# Antibody mutations against a Pedobacter response regulator

The target is a response regulator from Pedobacter, or possibly a single domain of it. Its site combines an exposed, hydrophobic helix face bordered by acidic residues with neighbouring loops and the start of another helix.

Target sequence: MRKKVHVVEDDEDIRFIIEFTLQDAGYDVSVSASAYDFKKHMVHHHPDLILMDIRLPDGDGLQLCKNLKEGSGTEEVPVILMSAHFPQHEMIDQYFANDFLSKPFELKTLLKRIEDHI

Starting antibody Fv: VH: QVQLLESGGGLVQPGRSLRLSCAASGFTLSDNSMHWVRQPPGKGLEWVSGSFFNGRRIVYADSVKGRFTISRDSAKNSLHLQMNSLRVEDTALYYCAKVDNEVLGDDSISFNLDIWGQGTMVTVSS VL: AIRMTQSPSSLSASVGDRVTITCRASQSSTPTVNWYQQKPGKAPNLLIYATSKRASGVPSRFSGSGSGTDFTLTISSLQPEDFATYYCQQNLGLTMTFGGGTKVEIK

This is the structural model for those sequences.
């Protein structure tokens, strides 16, 4: 069975590029465009890795990551965060993200990091 | 070695059609995003069309939308551009090119084109 | 649609000179630019991607910088083989736009 990656990204073109890049790499991919849609997805689905933008139209990816890591049944799911502006290193550690990617980055780098954590 | 070779250009009258071909060697075309870029004589580069993920997403410049169709032939490892209803302003050297990297920025995507063919000339004149 | 304005449209310089080419985007939402070099009668070659990263095999005298809407290609010490036309390029979503080009001539 293919590994499942869930992508949280509000920009339609970026979401499309990531989704099909990961599908072509052999992953089963699902997407959310908002914090609300992400929370709904996680009620019924358990991905093997979550890729999430910190800046979302209706939420904060740092806080979503913290909630996952403090939650029952989701704390072991690897989370990779993406952002153009990262807080200080200590704040990222407080949210227990497994990795982070500072924009801009190449999609090849994203694929490597997903392979490393999944 | 990685190469792209365009063909199918020529002299045609306005309103007529041409089909350009781009043969790829040294890599599998279906694994790559592929683009057509044109250059009118003595002028700069102009993007024409792009095919992403073996044609699962196709985009066109506004100037050619509805008239041009990009496609792929996996058996021949080739990219094609069907050009209908040609106009004088379509006169250009037509390149095919391969994307090397996609780079994600904050609210943007960047595609760089690392491998280009030599181009095939299309002249639209009455 | 994004518009890219390059300046100057042409310049003449001597071997060893520092050359600066600028590219201005009509929208600030596109934070990166690619640069290409095209010699007469040849296809373009990728020089710089992601604003500041050199493509494979590109000499260190080529550098890129910029942010927002303003981007710069710099040749720190112009060489005879650098006689060419240079193009900036950006994307808006899945579409591309090239700048008008800058022709660099050696005195």
């Amino acid at each position: 069975m293919r590994k499942k990656v869930h992508v949280v990204e509000d920009d339609e073109d970026i979401r499309f590029i990531i989704e099909f890049t990961l599908q072509d790499a052999g992953y089963d991919v699902s997407v959310s465009a908002s914090a609300y849609d992400f929370k709904k997805h996680m009620v019924h689905h358990h991905p093997d890795l979550i890729l999430m933008d910190i800046r979302l139209p209706d939420g904060d990816g740092l806080q979503l990551c913290k909630n996952l890591k403090e939650g029952s049944g989701t704390e072991e799911v690897p989370v990779i965060l993406m952002s153009a502006h990262f807080p200080q290193h200590e704040m990222i550690d407080q949210y227990f993200a497994n990795d982070f990617l500072s924009k801009p980055f190449e999609l090849k780098t994203l694929l490597k990091r997903i392979e490393d954590h999944i | 070695q990685v190469q792209l070779l365009e063909s199918g250009g020529g002299l045609v009258q306005p309103g007529r059609s041409l089909r350009l071909s781009c043969a790829a060697s040294g890599f599998t075309l279906s694994d790559n995003s592929m683009h057509w870029v044109r250059q009118p004589p003595g002028k700069g580069l102009e993007w024409v069309s792009g095919s992403f993920f073996n044609g699962r997403r196709i985009v066109y410049a506004d100037s050619v939308k509805g008239r041009f169709t990009i496609s792929r032939d996996s058996a021949k490892n080739s990219l094609h551009l069907q050009m209908n209803s040609l106009r004088v302003e379509d006169t250009a050297l037509y390149y095919c090119a391969k994307v090397d990297n996609e780079v994600l920025g904050d609210d943007s995507i960047s595609f760089n084109l690392d491998i280009w063919g030599q181009g095939t000339m299309v002249t639209v004149s009455s | 649609a994004i518009r890219m304005t390059q300046s100057p449209s042409s310049l003449s310089a001597s071997v060893g000179d520092r050359v600066t080419i600028t590219c201005r985007a009509s929208q600030s939402s596109t934070p990166t630019v690619n640069w290409y070099q095209q010699k007469p009668g040849k296809a373009p070659n990728l020089l710089i991607y992601a604003t500041s990263k050199r493509a494979s095999g590109v000499p260190s005298r080529f550098s890129g910088s910029g942010s927002g809407t303003d981007f710069t290609l710099t040749i720190s010490s112009l060489q005879p083989e650098d006689f060419a036309t240079y193009y900036c390029q950006q994307n808006l979503g899945l579409t591309m736009t090239f700048g008008g080009g800058t022709k660099v001539e050696i005195k």

The helix face runs from target E12 to D24 and displays I14, F16, I17 and F20. Beside it, the loop from K103 to E106 leads into L107 and K108. Binder residues are marked HC for the heavy chain or LC for the light chain, and unmarked residues belong to the target. Numbering is sequential along each chain and follows no antibody scheme.

All structures and binding effects here are computed estimates that only experiments could confirm. Each design is built from and compared with the reference, meaning the best design so far.

## The HC and LC CDR3 loops

Design 1 changes L to E at HC position 104, and this binder is predicted to be a far weaker hit than the reference. The leucine lies against target I14, I18, F105 and L107 while its backbone hydrogen bonds to that of F105. With glutamate, no reliable pose emerges. The likely reason is the cost of burying a negative charge among hydrophobic side chains. The mutation is dropped.

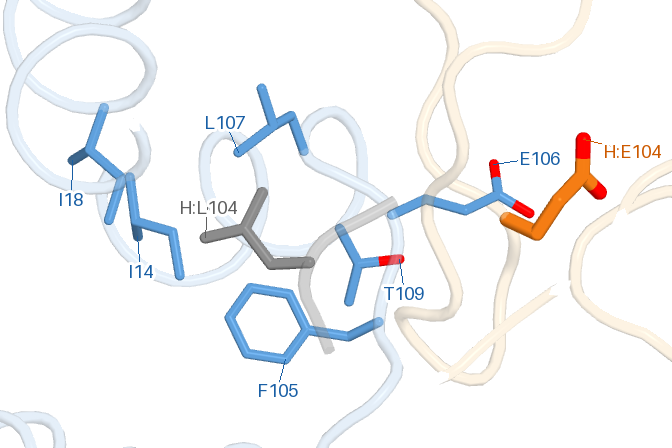
L to E at HC position 104, overlaid on the reference pose, with the old side chain gray, the new one orange and target residues including I14, I18, F105 and L107 blue. The close-ups each come from a single predicted structure, whose polar contacts are dashed; the text follows the consensus of the predictions, so the two can differ.

Design 2 changes L to P at LC position 94, and predicted binding is severely impaired. The leucine rests on target D13 and I17, whereas the proline variant cannot be placed with confidence. Proline has a shorter reach and restricts the backbone, so it may both remove packing and distort the loop. The leucine stays.

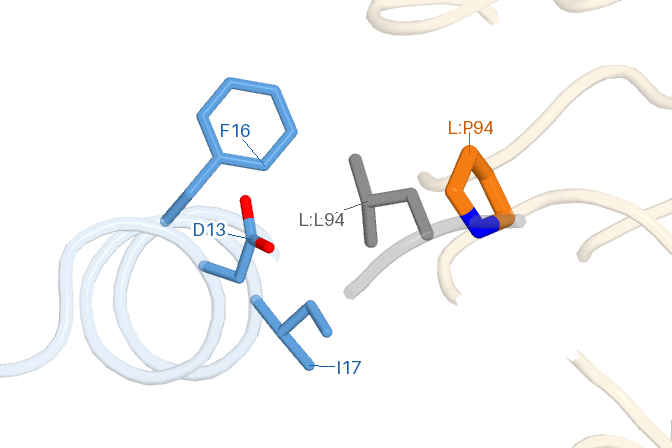
L to P at LC position 94, beside target D13, F16 and I17.

Design 3 combines four HC mutations: R to A at position 56, N to I at 101, L to S at 104 and D to P at 106. Following these, the modelled complex is much less stable. In the reference, HC R56 leans on F20, HC N101 hydrogen bonds to K108, HC L104 covers the hydrophobic patch, and HC D106 forms a salt bridge with target R55. Each replacement removes side-chain chemistry used in those contacts, and the variant has no dependable pose. No single mutation can be blamed, and none is kept.

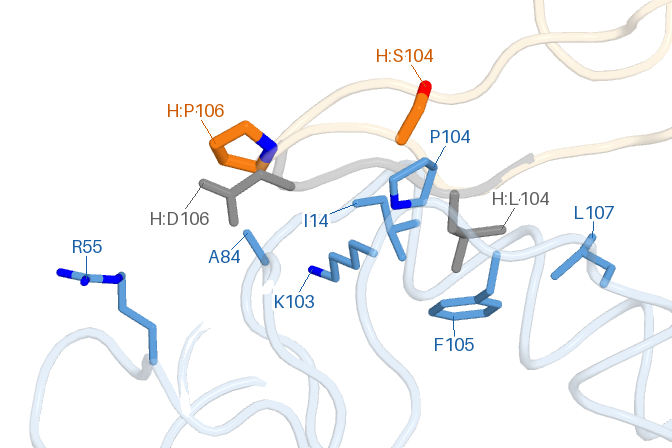
L to S at HC position 104 and D to P at HC position 106, with target I14, R55, A84, K103, F105 and L107.

## Around the target's K103 to E106 loop

Design 4 pairs G to A at HC position 105 with Y to M at LC position 49. There is reason to expect much weaker binding. The alanine, like the glycine, only grazes K103 and P104. LC Y49, a framework residue, both contacts and hydrogen bonds to E106, which methionine hardly reaches. Nearby contacts rearrange, with HC L104 leaving L107 and HC D107 losing its salt bridge to target R55. Loss of the tyrosine's ring and hydroxyl is a plausible cause, though the alanine could also strain its loop. Both are discarded.

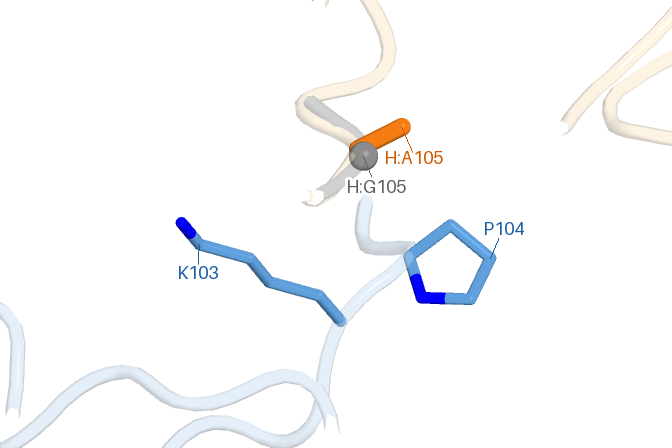
G to A at HC position 105, next to target K103 and P104.

Design 5 changes F to M at HC position 53 and Y to K at LC position 49. The pair is expected to weaken the complex greatly. HC F53, in CDR2, spreads across F16, I17, F20 and T21, a surface that flexible methionine may cover less well. Lysine could in principle pair with E106, but there is no trustworthy pose to support that. The reference stands.

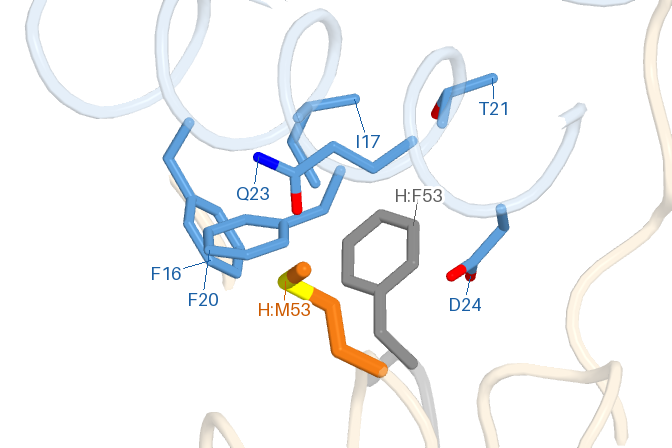
F to M at HC position 53, overlaid on the reference pose near target F16, I17, F20 and T21.

Design 6 makes one swap, G to Y at HC position 105, and ends up a stronger predicted binder. Where glycine only brushes the target, tyrosine packs against P104. Aromatic rings sit well on proline, which probably explains the gain. HC D106 also acquires a salt bridge to K103, although it comes near the like-charged target D53. The improvement comes despite the loss of polar links from HC D100 and HC N101 to K108, and from HC D107 to R55. This design becomes the reference.

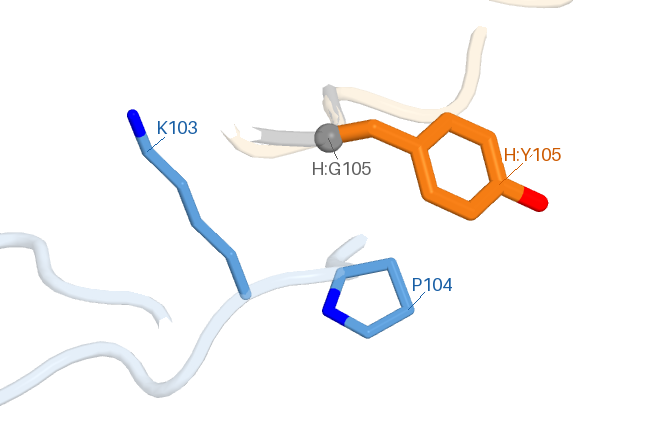
G to Y at HC position 105, with target K103 and P104.

Design 7 rewrites the HC CDR3 tip: V to T at position 103, L to Y at 104, Y to W at 105 and D to N at 106. The binder is computed to be a far weaker hit than the reference. HC V103 has little contact to lose, but HC L104 sits on I14 and F105, HC Y105 covers P104, and HC D106 pairs with K103. The variant finds no convincing pose. Larger rings may crowd the site, and asparagine cannot form the salt bridge, but these effects cannot be separated. All four are dropped.

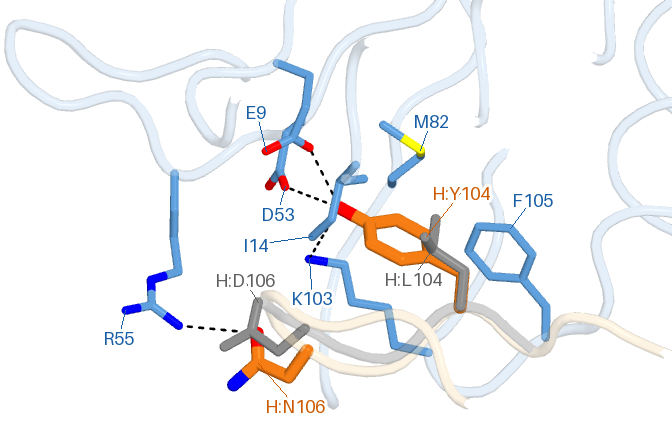
L to Y at HC position 104 and D to N at HC position 106, among target I14, D53, R55, K103 and F105.

## The hydrophobic patch and the acidic rim

Design 8 changes L to I at HC position 104 and G to R at LC position 93. In predicted binding, this variant is improved. Isoleucine keeps the contacts with I14 and F105, including the backbone hydrogen bond, and also reaches L107. The arginine replaces a glycine that scarcely meets D13 and forms salt bridges with E12 and D13. Elsewhere, HC F52 gains contact with I17, and HC I109 with D13. Better hydrophobic fit and charge pairing may both contribute, and both mutations enter the reference.

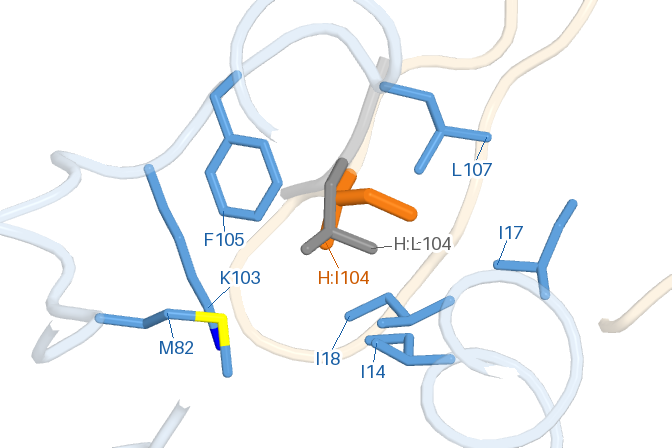
L to I at HC position 104, surrounded by target I14, I17, I18, F105 and L107.

Design 9 changes I to H at HC position 104 and D to E at HC position 106. Following these mutations, the modelled complex is about equally stable. Histidine retains I14, F105 and the backbone hydrogen bond, touching K103 in place of L107. Glutamate keeps a backbone hydrogen bond to K103 and rests on A84, but lacks the salt bridge. The pose shifts, with HC I109 reaching L107 while HC R56 leaves F20 and Q23. Gains and losses appear to cancel, which suggests that a moderately sized, probably neutral ring can fit at HC position 104. The reference is unchanged.

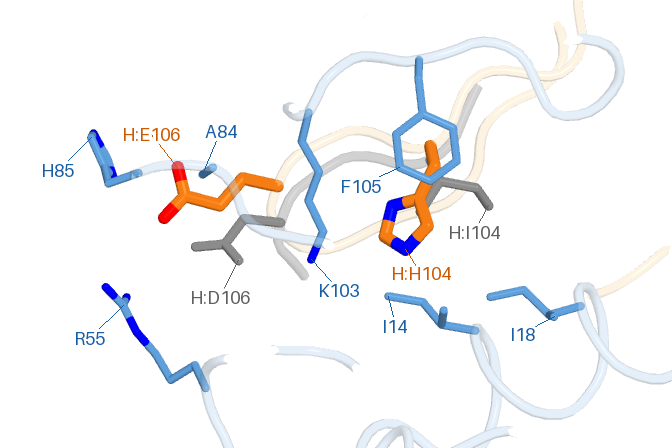
I to H at HC position 104 and D to E at HC position 106, with target I14, A84, K103 and F105.

## The helix face and its flanks

Design 10 changes R to Q at HC position 57 and K to S at LC position 53. There is reason to expect stronger binding. The arginine lies on F16 and F20, while glutamine sits further along the helix, hydrogen bonding to Q23 and making backbone-mediated hydrogen bonds with F20 and D24. HC F52 moves from I17 to F20 and T21, HC N32 bonds to K108, and HC R56 releases F20 and Q23. LC position 53 makes no lasting contact with either side chain, so glutamine is the likelier contributor, though it is not tested alone. Both are carried forward.

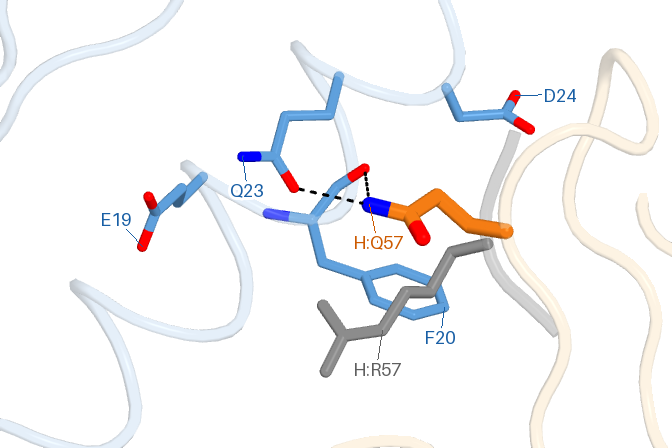
R to Q at HC position 57, with the earlier binder overlaid on the new pose near target E19, F20, Q23 and D24.

Design 11 changes Y to E at HC position 105 and L to I at LC position 94, which is expected to weaken the complex. Glutamate only skims P104, where tyrosine packs against it. Isoleucine keeps the leucine's contact with F20 but loses I17, and HC N54 loses a hydrogen bond to the D24 backbone. Thinner packing at either mutated site could account for the result. Neither mutation is kept.

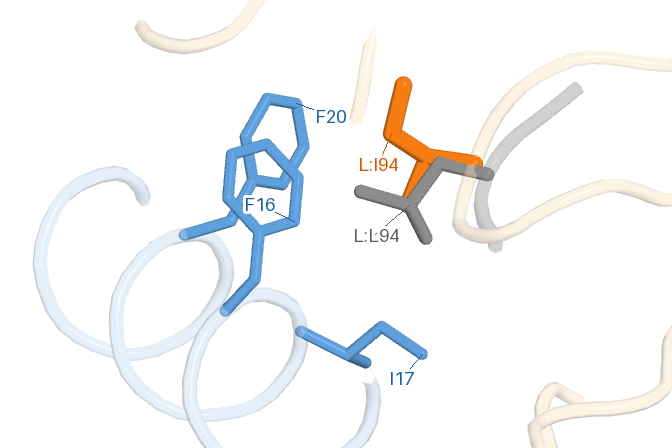
L to I at LC position 94, facing target F16, I17 and F20.

Design 12 swaps I to S at HC position 104 and R to V at LC position 93, and ends up a much weaker predicted binder. Serine preserves the contact and backbone hydrogen bond with F105 but gives up I14, I17 and L107. Valine touches D13, F16 and I17, yet cannot replace the salt bridges to E12 and D13. Backbone pairing apparently does not make up for these combined losses. The reference stands.

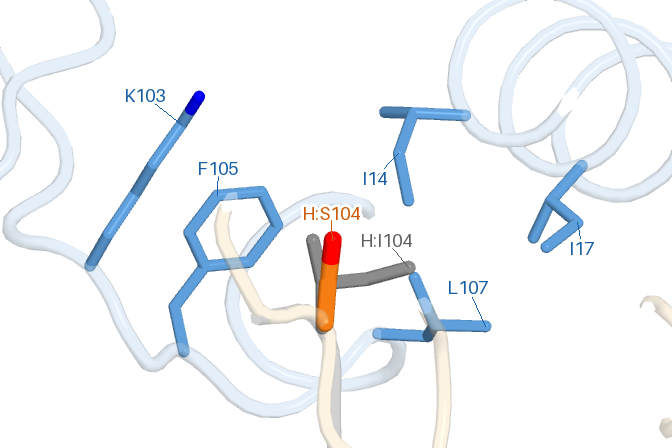
I to S at HC position 104, with target I14, I17, K103, F105 and L107.

Design 13 combines I to S at HC position 104 with D to P at HC position 107. This binder is predicted to be a far weaker hit than the reference. Here serine loses both the hydrophobic packing and the backbone hydrogen bond to F105. Proline settles against D13 and I14, which the aspartate hardly reaches, but HC N32 and HC N54 lose their hydrogen bonds to K108 and D24. An underfilled patch is a likely cause, perhaps compounded by proline reshaping the loop. Both are discarded.

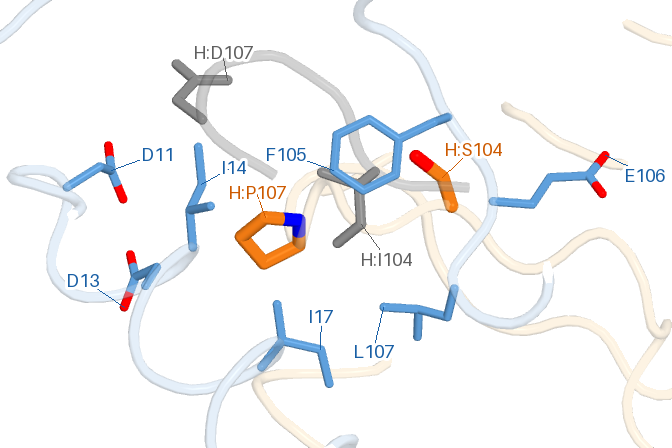
I to S at HC position 104 and D to P at HC position 107, near target D13, I14, F105 and L107.

Design 14 changes F to W at HC position 52, Q to K at HC position 57, E to I at HC position 102 and T to S at LC position 32. Computed binding is improved. The pose shifts, so that tryptophan covers F16 and I17, whereas the phenylalanine contacts F20, T21, D24 and L107. Lysine trades the glutamine's hydrogen bonds for a salt bridge to E12 and contact with F16. HC F53 moves onto F16, I17 and F20, leaving D24 and K108, and HC N32 loses its bond to K108.

HC I102 keeps the glutamate's packing and backbone hydrogen bond with L107, and LC position 32 has no steady contact before or after. Aromatic coverage of the helix and the new charge pair may drive the gain, but no mutation is isolated. All four are kept.

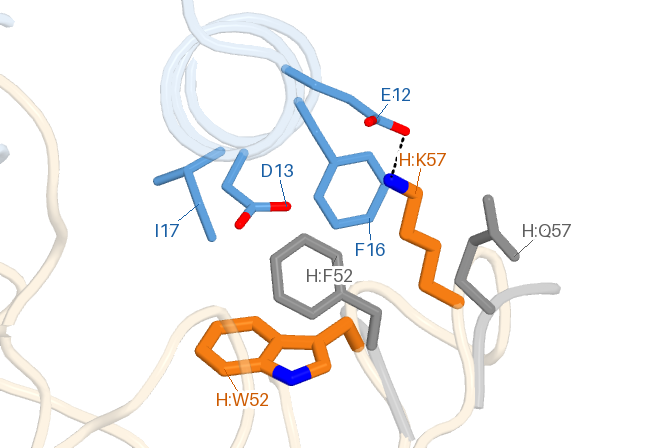
Q to K at HC position 57 and F to W at HC position 52, with the earlier binder overlaid on the new pose near target E12, D13, F16 and I17.

## The whole interface

Design 14 is the best overall, with a confidently modelled interface and far better predicted binding than the start. It carries HC W52, HC K57, HC I102, HC I104 and HC Y105, together with LC S32, LC S53 and LC R93.

Final Fv: VH: QVQLLESGGGLVQPGRSLRLSCAASGFTLSDNSMHWVRQPPGKGLEWVSGSWFNGRKIVYADSVKGRFTISRDSAKNSLHLQMNSLRVEDTALYYCAKVDNIVIYDDSISFNLDIWGQGTMVTVSS VL: AIRMTQSPSSLSASVGDRVTITCRASQSSTPSVNWYQQKPGKAPNLLIYATSSRASGVPSRFSGSGSGTDFTLTISSLQPEDFATYYCQQNLRLTMTFGGGTKVEIK

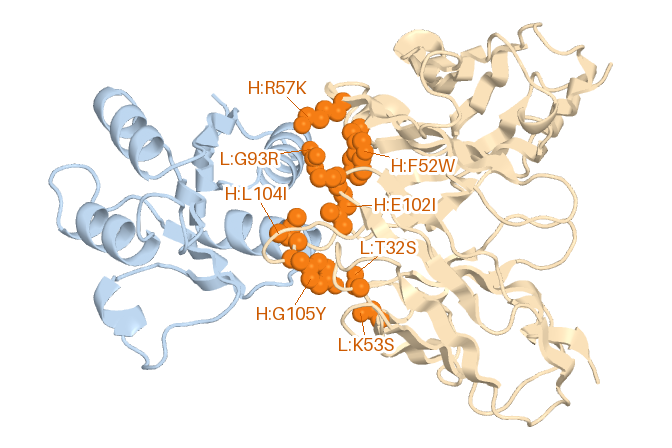
The final complex, with the target pale blue, the binder pale orange and side chains that differ from the start as orange spheres.

The predictions favor an HC CDR3 that pairs its backbone with target F105 and L107 through HC positions 104 and 102. HC position 104 suits leucine or isoleucine, with histidine tolerated in one combination. Tyrosine at HC position 105, resting on P104, is the only gain traced to a single mutation. On the helix face, the favored designs place aromatics at HC positions 52 and 53, supported by HC I109 and LC L94. Around that core, LC R93 and HC K57 offer positive charge to D13 and E12, and LC Y49 hydrogen bonds to E106. Glutamine also serves at HC position 57 in a different pose.

The clearest things to avoid are glutamate at HC position 104 and proline at LC position 94. With less certainty, because the mutations come in groups, the predictions also disfavor serine or tyrosine at HC position 104, an acid at HC position 105, and giving up the rings of HC F53 and LC Y49 or the charge of LC R93.